# Fitting a minibinder to a response regulator

The target, a response regulator transcription factor from Comamonadaceae (possibly a single domain of it), posed a problem of mixed chemistry. At the binding site, greasy side chains lay among acidic and polar ones, spread across helices and loops. A binder had to cover the former without stripping water from the latter and leaving them unpaired.

Target sequence: MSLAIFLTEDNAIARAHLTQAVREFTGEELVGFATGEMDALTWLITHPDDWGLLILDLFLSDGHGLGVLAGCRVRKPSQKVVVVSNYATPDMRRRCLGLGADMVFDKITELDALMAYCVGLQQRAGLAQIHASSATD

Starting minibinder, 89 residues: DALLFFGAPRTLYDIVNGEEPSLSSARLREFARRLRRDPSVYAGSLGLDSVEDVRELADLVERAANGEEPSDEMRERARRLLDKMRKNL

Here is the predicted structure of the unmutated complex.
Amino acid sequence: MSLAIFLTEDNAIARAHLTQAVREFTGEELVGFATGEMDALTWLITHPDDWGLLILDLFLSDGHGLGVLAGCRVRKPSQKVVVVSNYATPDMRRRCLGLGADMVFDKITELDALMAYCVGLQQRAGLAQIHASSATD
Amino acid sequence: DALLFFGAPRTLYDIVNGEEPSLSSARLREFARRLRRDPSVYAGSLGLDSVEDVRELADLVERAANGEEPSDEMRERARRLLDKMRKNL
């Protein structure tokens, strides 16, 4: 029973921190990561059913995270996209939510809120499995 | 370790905004001790520029643990470190 988390983050230090935090708080290993827009979109297109949460940094080494966000706007209801940004201004939050992001977090000051969100999704995925098991009775 | 990476920038944010620390005094003292013990370990990983930045962080964290009301000087130092973290991470 797991939450499949994919990460887009080009900063190696930030990527290491997020990977470790996900492991420590949820027990999950990331299913993968990308450092650029094209690599992220390619992975999402070739693994359309293999992820439950995308953690998306807007500033990538190649391209822009808004392109990734727009590219996965149509997805399963169980698939969530959260944006992390060093400067999550009200305007940037509105733009990301308008493009279909489920949540926006400040990458520097709101990592605890991000981890709480991940844990909540993990719990909801576990609850959905319990209900599915009951349905097969 | 994830708590230090969350807790340090969160504490700086609380200082900048003149708010009470979100973390307990015991936790903050633990962070300050870790930062001072080997500041070279933390400079890069916290997105700071130097060992001196880590020592300044440790000082601010300990002052918050002691319940100091953030002065203008304390807020400006916290803002400077937080800006470095945002730039580097």
């Amino acid at each position: 029973m797991s939450l499949a988390i994919f990460l887009t983050e080009d900063n190696a230090i930030a990527r290491a921190h997020l990977t470790q935090a996900v492991r420590e708080f949820t027990g999950e290993e990331l299913v993968g990561f990308a450092t650029g827009e094209m690599d992220a979109l390619t992975w999402l297109i070739t693994h359309p059913d293999d992820w439950g949460l995308l953690i998306l940094d807007l500033f990538l080494s190649d391209g822009h995270g808004l392109g990734v966000l727009a590219g996965c706007r149509v997805r399963k209801p169980s698939q969530k996209v959260v944006v992390v940004s060093n400067y999550a201004t009200p305007d940037m939050r509105r733009r990301c939510l308008g493009l279909g992001a489920d949540m926006v977090f400040d990458k520097i000051t709101e990592l605890d809120a991000l981890m709480a969100y991940c844990v909540g999704l993990q719990q909801r995925a576990g609850l959905a499995q319990i209900h599915a098991s009951s349905a097969t009775d | 370790d994830a708590l230090l990476f969350f807790g340090a920038p969160r504490t700086l944010y609380d200082i900048v905004n003149g708010e009470e620390p979100s973390l307990s005094s015991a936790r903050l003292r633990e962070f300050a001790r870790r930062l001072r013990r080997d500041p070279s370990v933390y400079a890069g990983s916290l997105g700071l520029d130097s060992v001196e930045d880590v020592r300044e962080l440790a000082d601010l964290v300990e002052r918050a643990a002691n319940g100091e009301e953030p002065s203008d000087e304390m807020r400006e130092r916290a803002r400077r470190l937080l800006d470095k973290m945002r730039k580097n991470l």

All structures here were modeled, so read every effect on binding as a prediction rather than a measurement. Each round mutated the working design, the best so far, and was compared with it.

## 1. Asp1 to Gln, Ser45 to Tyr

Mutating the binder's Asp1 to Gln and Ser45 to Tyr decreased predicted affinity. Asp1, at the chain's start, had grazed target Gln20 and Glu24, while the backbone of Ser45, in helix 3, had hydrogen-bonded to target His17. The variant could not be placed reliably on the target, and neither mutation could be blamed alone.

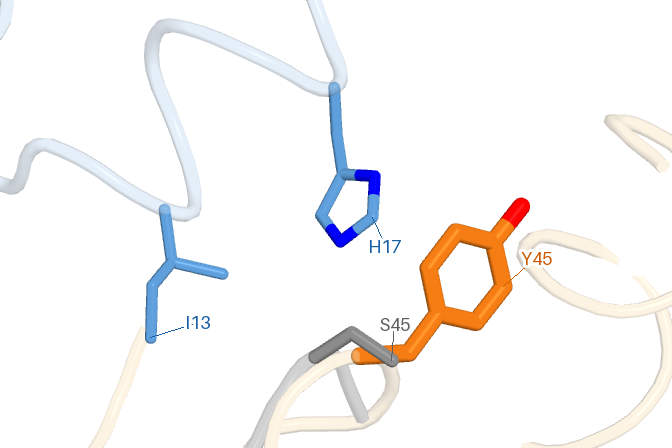
Ser45 to Tyr near target Ile13 and His17, with the old side chain gray, the new one orange and target residues blue. In every panel, a dashed line is a polar contact in that particular model; some don't hold up in repeat predictions, and the text doesn't count them.

## 2. Arg86 to Val

Changing Arg86 to Val in binder helix 5 was predicted to impair binding severely. Arginine had formed a salt bridge with target Asp106, traded hydrogen bonds with target Asn86 and rested against target Ile108. The variant had no dependable binding position, plausibly because short, uncharged valine offered neither the reach nor the charge.

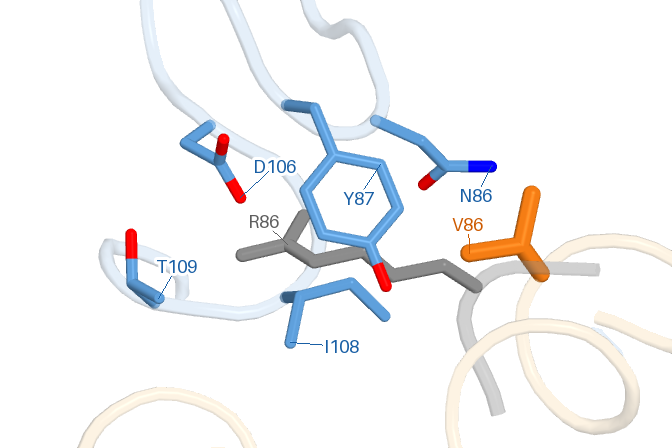
Arg86 to Val beside target Asn86, Tyr87, Asp106, Ile108 and Thr109.

## 3. Phe5 to Thr, Arg86 to Leu

A binder with Phe5 to Thr and Arg86 to Leu came out far behind in the prediction. Phe5, in helix 1, had lain against target His17, and the new contacts were uncertain. Leucine, although longer than valine, could not pair with target Asp106 either, which may explain part of the loss.

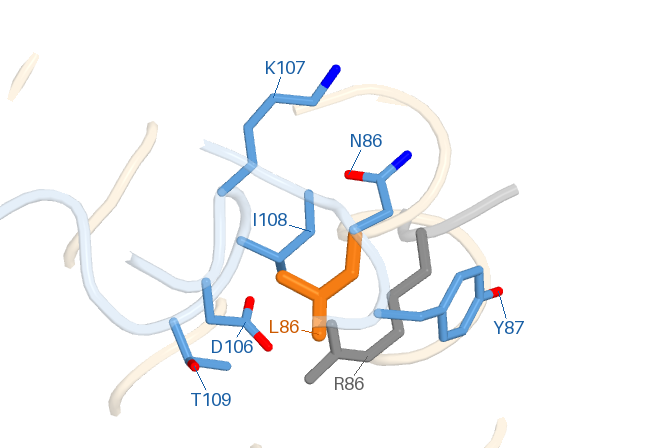
Arg86 to Leu, overlaid on the earlier pose, near target Asn86, Asp106 and Ile108.

## 4. Gly44 to Val, Leu89 to Ser

For Gly44 to Val in binder helix 3 and Leu89 to Ser at the chain's end, the predicted effect was strongly negative. Gly44 had only brushed target Ile13. Leu89 had nestled against target Ile13 and Ile108, its backbone hydrogen-bonded to target Lys107. No trustworthy arrangement emerged, and either added bulk at 44 or lost hydrophobic surface at 89 could have been responsible.

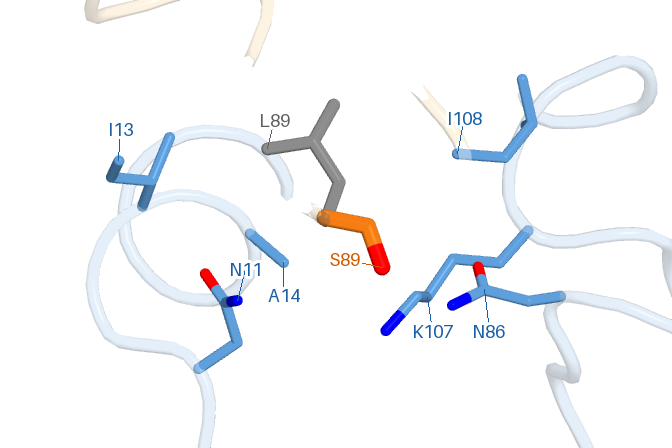
Leu89 to Ser, overlaid on the earlier pose, near target Ile13, Lys107 and Ile108.

## 5. Leu89 to Ala

With the binder's Leu89 changed to Ala alone, predicted affinity decreased sharply. The variant's placement was again uncertain. Alanine retained the backbone atoms that had bonded to target Lys107, so the likely loss was leucine's branched side chain bridging the two target isoleucines.

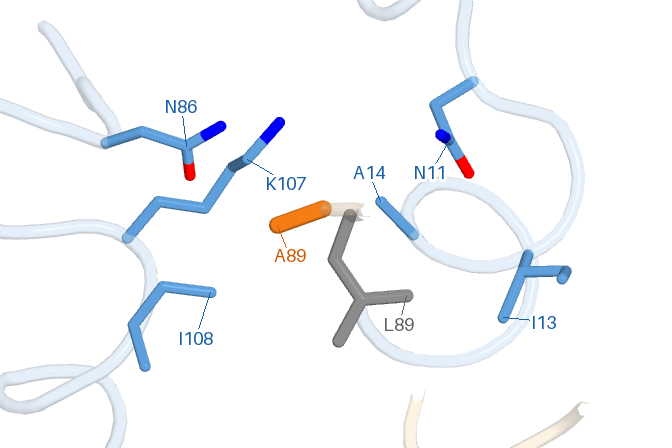
Leu89 to Ala, overlaid on the earlier pose, near target Ile13, Lys107 and Ile108.

## 6. Phe5 to Thr

On its own, the binder mutation Phe5 to Thr was predicted to be harmful. The model settled on no reliable complex, but small, polar threonine probably could not replace a broad ring against target His17. The loss was milder than in round 3, suggesting that Arg86 to Leu had added damage there.

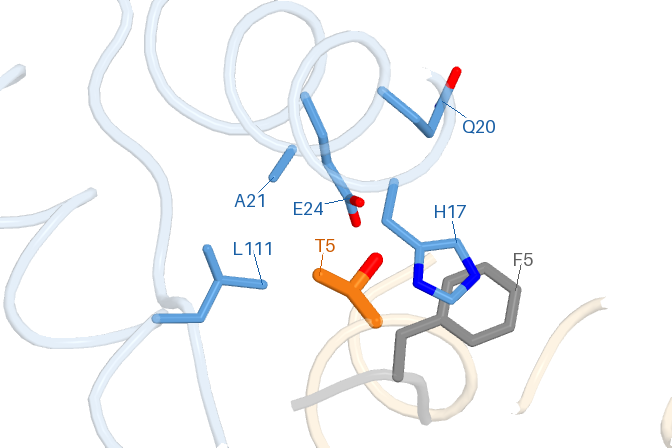
Phe5 to Thr among target His17, Gln20, Ala21, Glu24 and Leu111.

## 7. Pro9 to Val, Ser45 to Phe

Together, Pro9 to Val in binder helix 1 and Ser45 to Phe were predicted to impair binding. Pro9 had sat against target Ile108, and the variant's contacts could not be trusted. Both aromatic replacements of Ser45 had now accompanied losses, perhaps through crowding near target His17, though neither was tested alone. The starting sequence remained the working design.

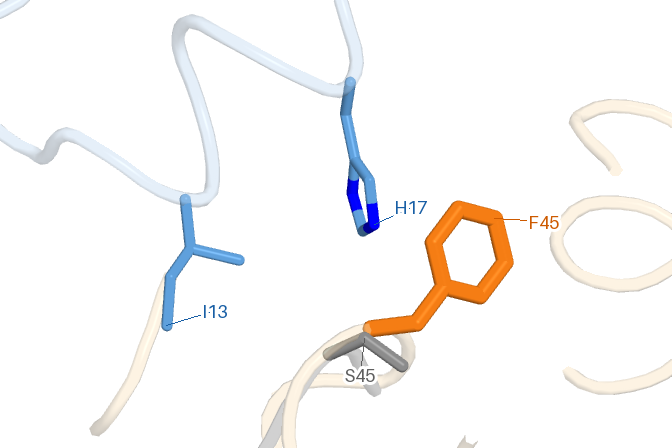
Ser45 to Phe beside target Ile13 and His17.

## 8. Phe6 to Met

Mutating Phe6 to Met in binder helix 1 greatly increased predicted affinity. Phenylalanine had touched target Ala21, Phe25, Leu111, Asp112 and Met115. Methionine kept all but Ala21, while the binder's Phe5 gained contact with target Gln20 and Ala21. A flexible, unbranched side chain may have fitted this largely hydrophobic patch better than a rigid ring. This variant became the working design.

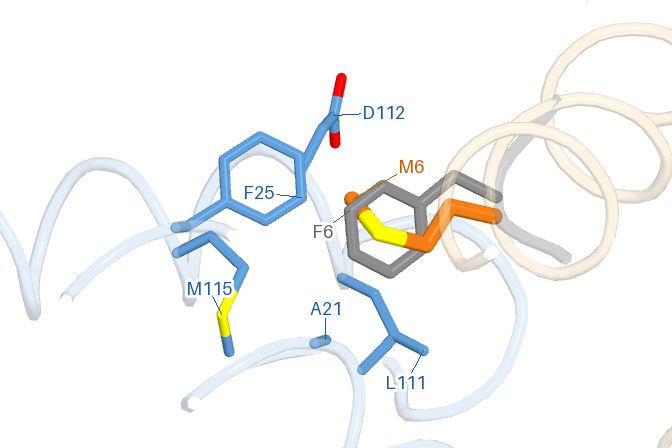
Phe6 to Met among target Ala21, Phe25, Leu111, Asp112 and Met115.

## 9. Met6 to Phe, Tyr13 to Gln

The pairing of Met6 to Phe and Tyr13 to Gln, both in binder helix 1, had a large negative predicted effect. Phe6 resumed its old contacts, and Phe5 lost target Gln20 and Ala21. Gln13 touched target Thr109 as tyrosine had. Undoing round 8 probably explained much of the loss, leaving glutamine's share unknown.

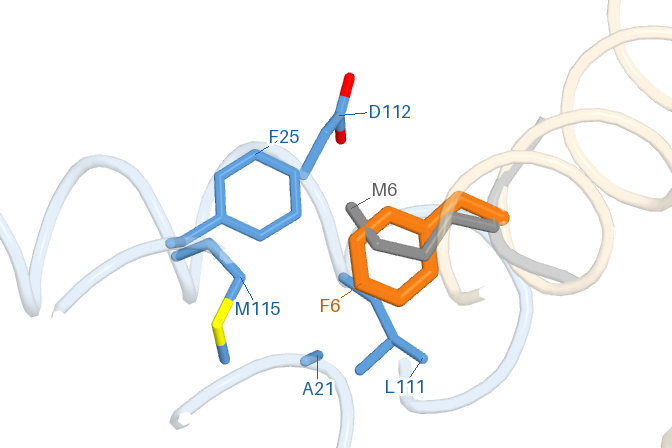
Met6 to Phe among target Ala21, Phe25, Leu111, Asp112 and Met115.

## 10. Pro9 to Ala, Tyr13 to His

Changing the binder's Pro9 to Ala and Tyr13 to His left predicted affinity about the same. Ala9 still met target Ile108, and His13 still met target Thr109. Binder Ala2 moved its backbone hydrogen bond from target Glu24 to Gln20, while Phe5 exchanged target Gln20 and Ala21 for Ile108. Helix 1 apparently had more than one comparable fit. Neither mutation was kept.

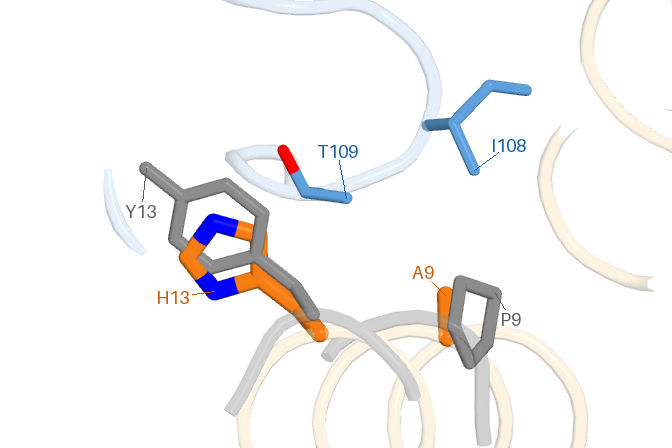
Pro9 to Ala and Tyr13 to His beside target Ile108 and Thr109.

## 11. Phe5 to Ser, Arg10 to Ile

In binder helix 1, Phe5 to Ser with Arg10 to Ile was predicted to be very harmful. Phe5 had covered target His17, Gln20 and Ala21, and Arg10 had formed a salt bridge with target Asp112. The modeled binder relocated, with Ser5 hydrogen-bonding to the backbone of target Gly71, and Ile10 meeting target Leu41, Thr42 and Ile45. Losing both ring and charge may have loosened its hold on the original site.

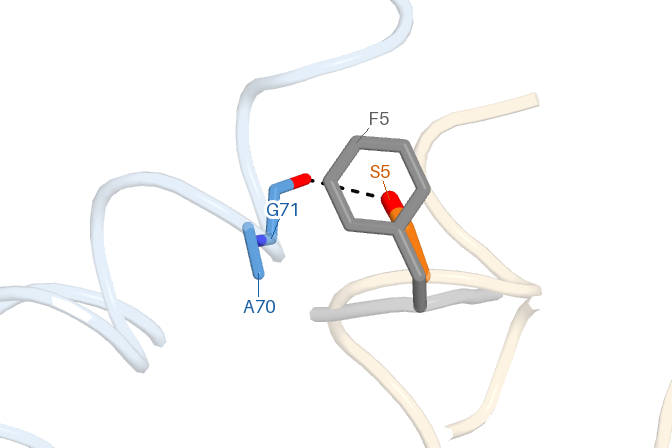
Phe5 to Ser near target Ala70 and Gly71, with the old binder overlaid on the new pose.

## 12. Ala26 to Ser, Lys87 to Arg

Ala26 to Ser in binder helix 2 and Lys87 to Arg in helix 5 were together predicted to be harmless but no help. Position 26 made no lasting target contact before or after. Lys87 had made none either, and arginine merely skimmed target Tyr87. The working design stayed as it was.

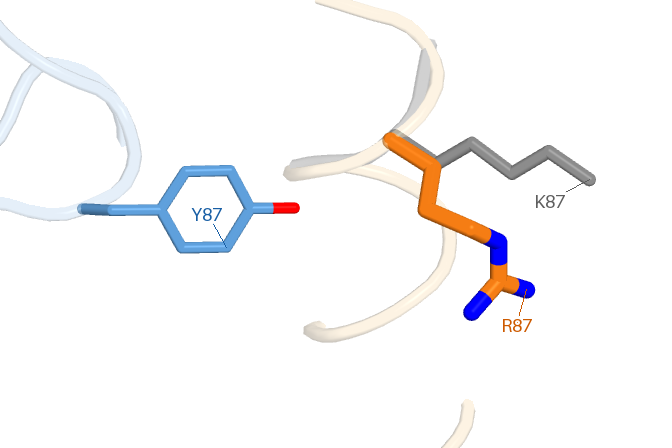
Lys87 to Arg beside target Tyr87.

## 13. Leu3 to Arg, Glu20 to Pro

With Leu3 to Arg in binder helix 1 and Glu20 to Pro in a binder loop, the variant came out ahead in the prediction. Leucine had scarcely reached target Phe25, whereas the longer arginine lay against it. Position 20 had no steady target contact either way, although proline can stiffen a loop. Either mutation could have helped, and both joined Met6 in the working design.

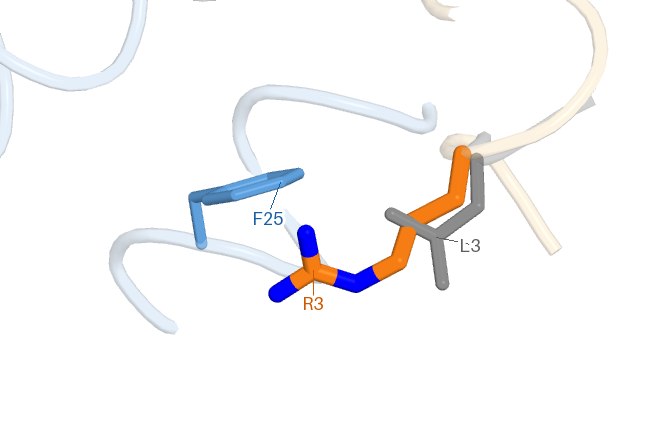
Leu3 to Arg beside target Phe25.

## 14. Met85 to Gln

The predicted effect of Met85 to Gln in binder helix 5 was negative. Both side chains made only glancing contact with target Ile108, so the contacts did not explain the loss.

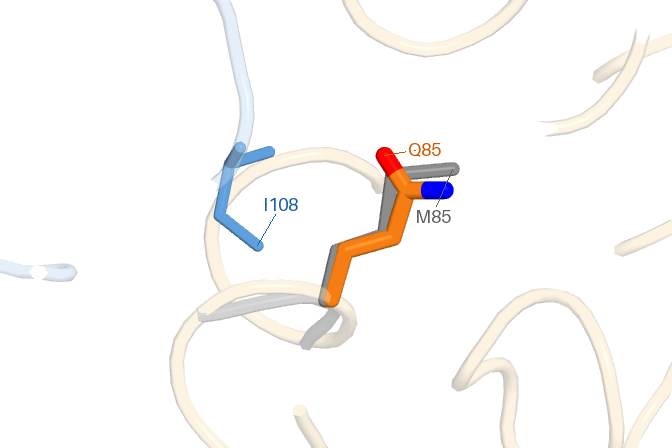
Met85 to Gln beside target Ile108.

## 15. Pro9 to Ser

Mutating the binder's Pro9 to Ser decreased predicted affinity. Serine still touched target Ile108 and added a hydrogen bond to its backbone. Binder Arg3 gained a salt bridge with target Glu24, and Arg10 a hydrogen bond to the backbone of target Thr109. However, Ala2 lost its bond to target Glu24, and Phe5 left target Gln20 and Ala21. Round 10 had tolerated those losses, so perhaps the new polar bonds failed to repay the cost of shedding water.

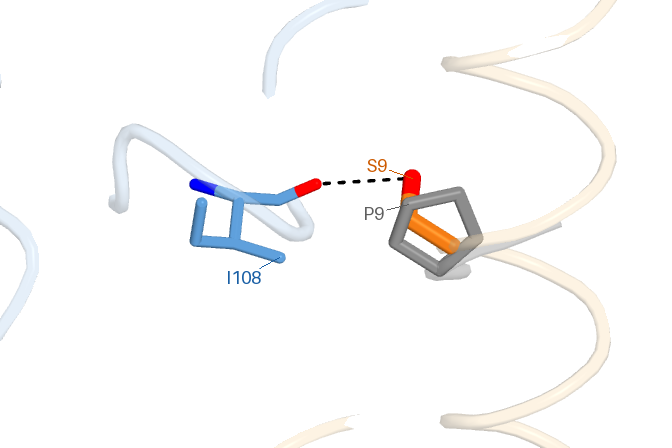
Pro9 to Ser beside target Ile108.

## 16. Pro9 to Ser, Tyr13 to Lys

A binder combining Pro9 to Ser with Tyr13 to Lys came out behind in the prediction. Ser9 again bonded to the backbone of target Ile108, and Lys13 kept target Thr109 while adding a salt bridge with target Glu110. Ala2 and Phe5 lost the same contacts as in round 15, though Phe5 gained target Ile108. The added charge pair apparently did not offset serine, and neither mutation was kept.

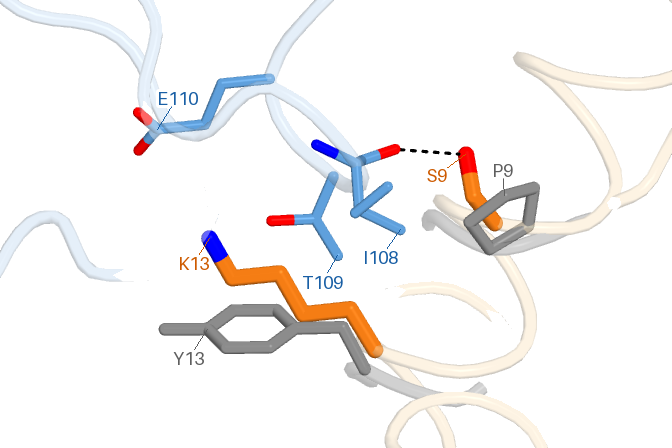
Pro9 to Ser and Tyr13 to Lys beside target Ile108, Thr109 and Glu110.

## What the target wanted

The best design came from round 13 and carried Leu3 to Arg, Phe6 to Met and Glu20 to Pro. Its predicted affinity was far above that of the start, and its interface was modeled with confidence.

Final sequence: DARLFMGAPRTLYDIVNGEPPSLSSARLREFARRLRRDPSVYAGSLGLDSVEDVRELADLVERAANGEEPSDEMRERARRLLDKMRKNL

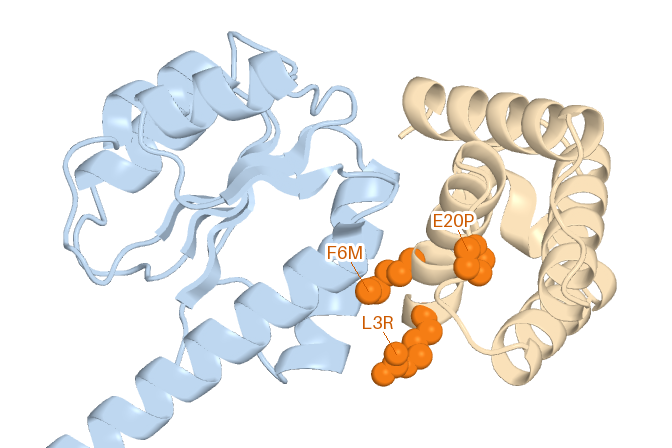
The final complex, with the target pale blue, the binder pale orange and side chains that differ from the start as orange spheres.

The predictions favored a binder anchored at both ends of its chain. In helix 1, they preferred flexible methionine to phenylalanine at position 6, against target Phe25, Leu111 and Met115, and an aromatic ring at position 5, against target His17. At the other end, they favored long, positive Arg86 beside target Asp106 and hydrophobic Leu89 across target Ile13 and Ile108. Arg3 and Pro20 were predicted to be helpful as a pair, and alanine at 9 with histidine at 13 was tolerated.

The predictions argued against shrinking binder positions 5, 86 or 89, against polar serine at 9 or glutamine at 85, and, less certainly, against aromatic bulk at 45. Extra hydrogen bonds and salt bridges did not by themselves ensure higher predicted affinity.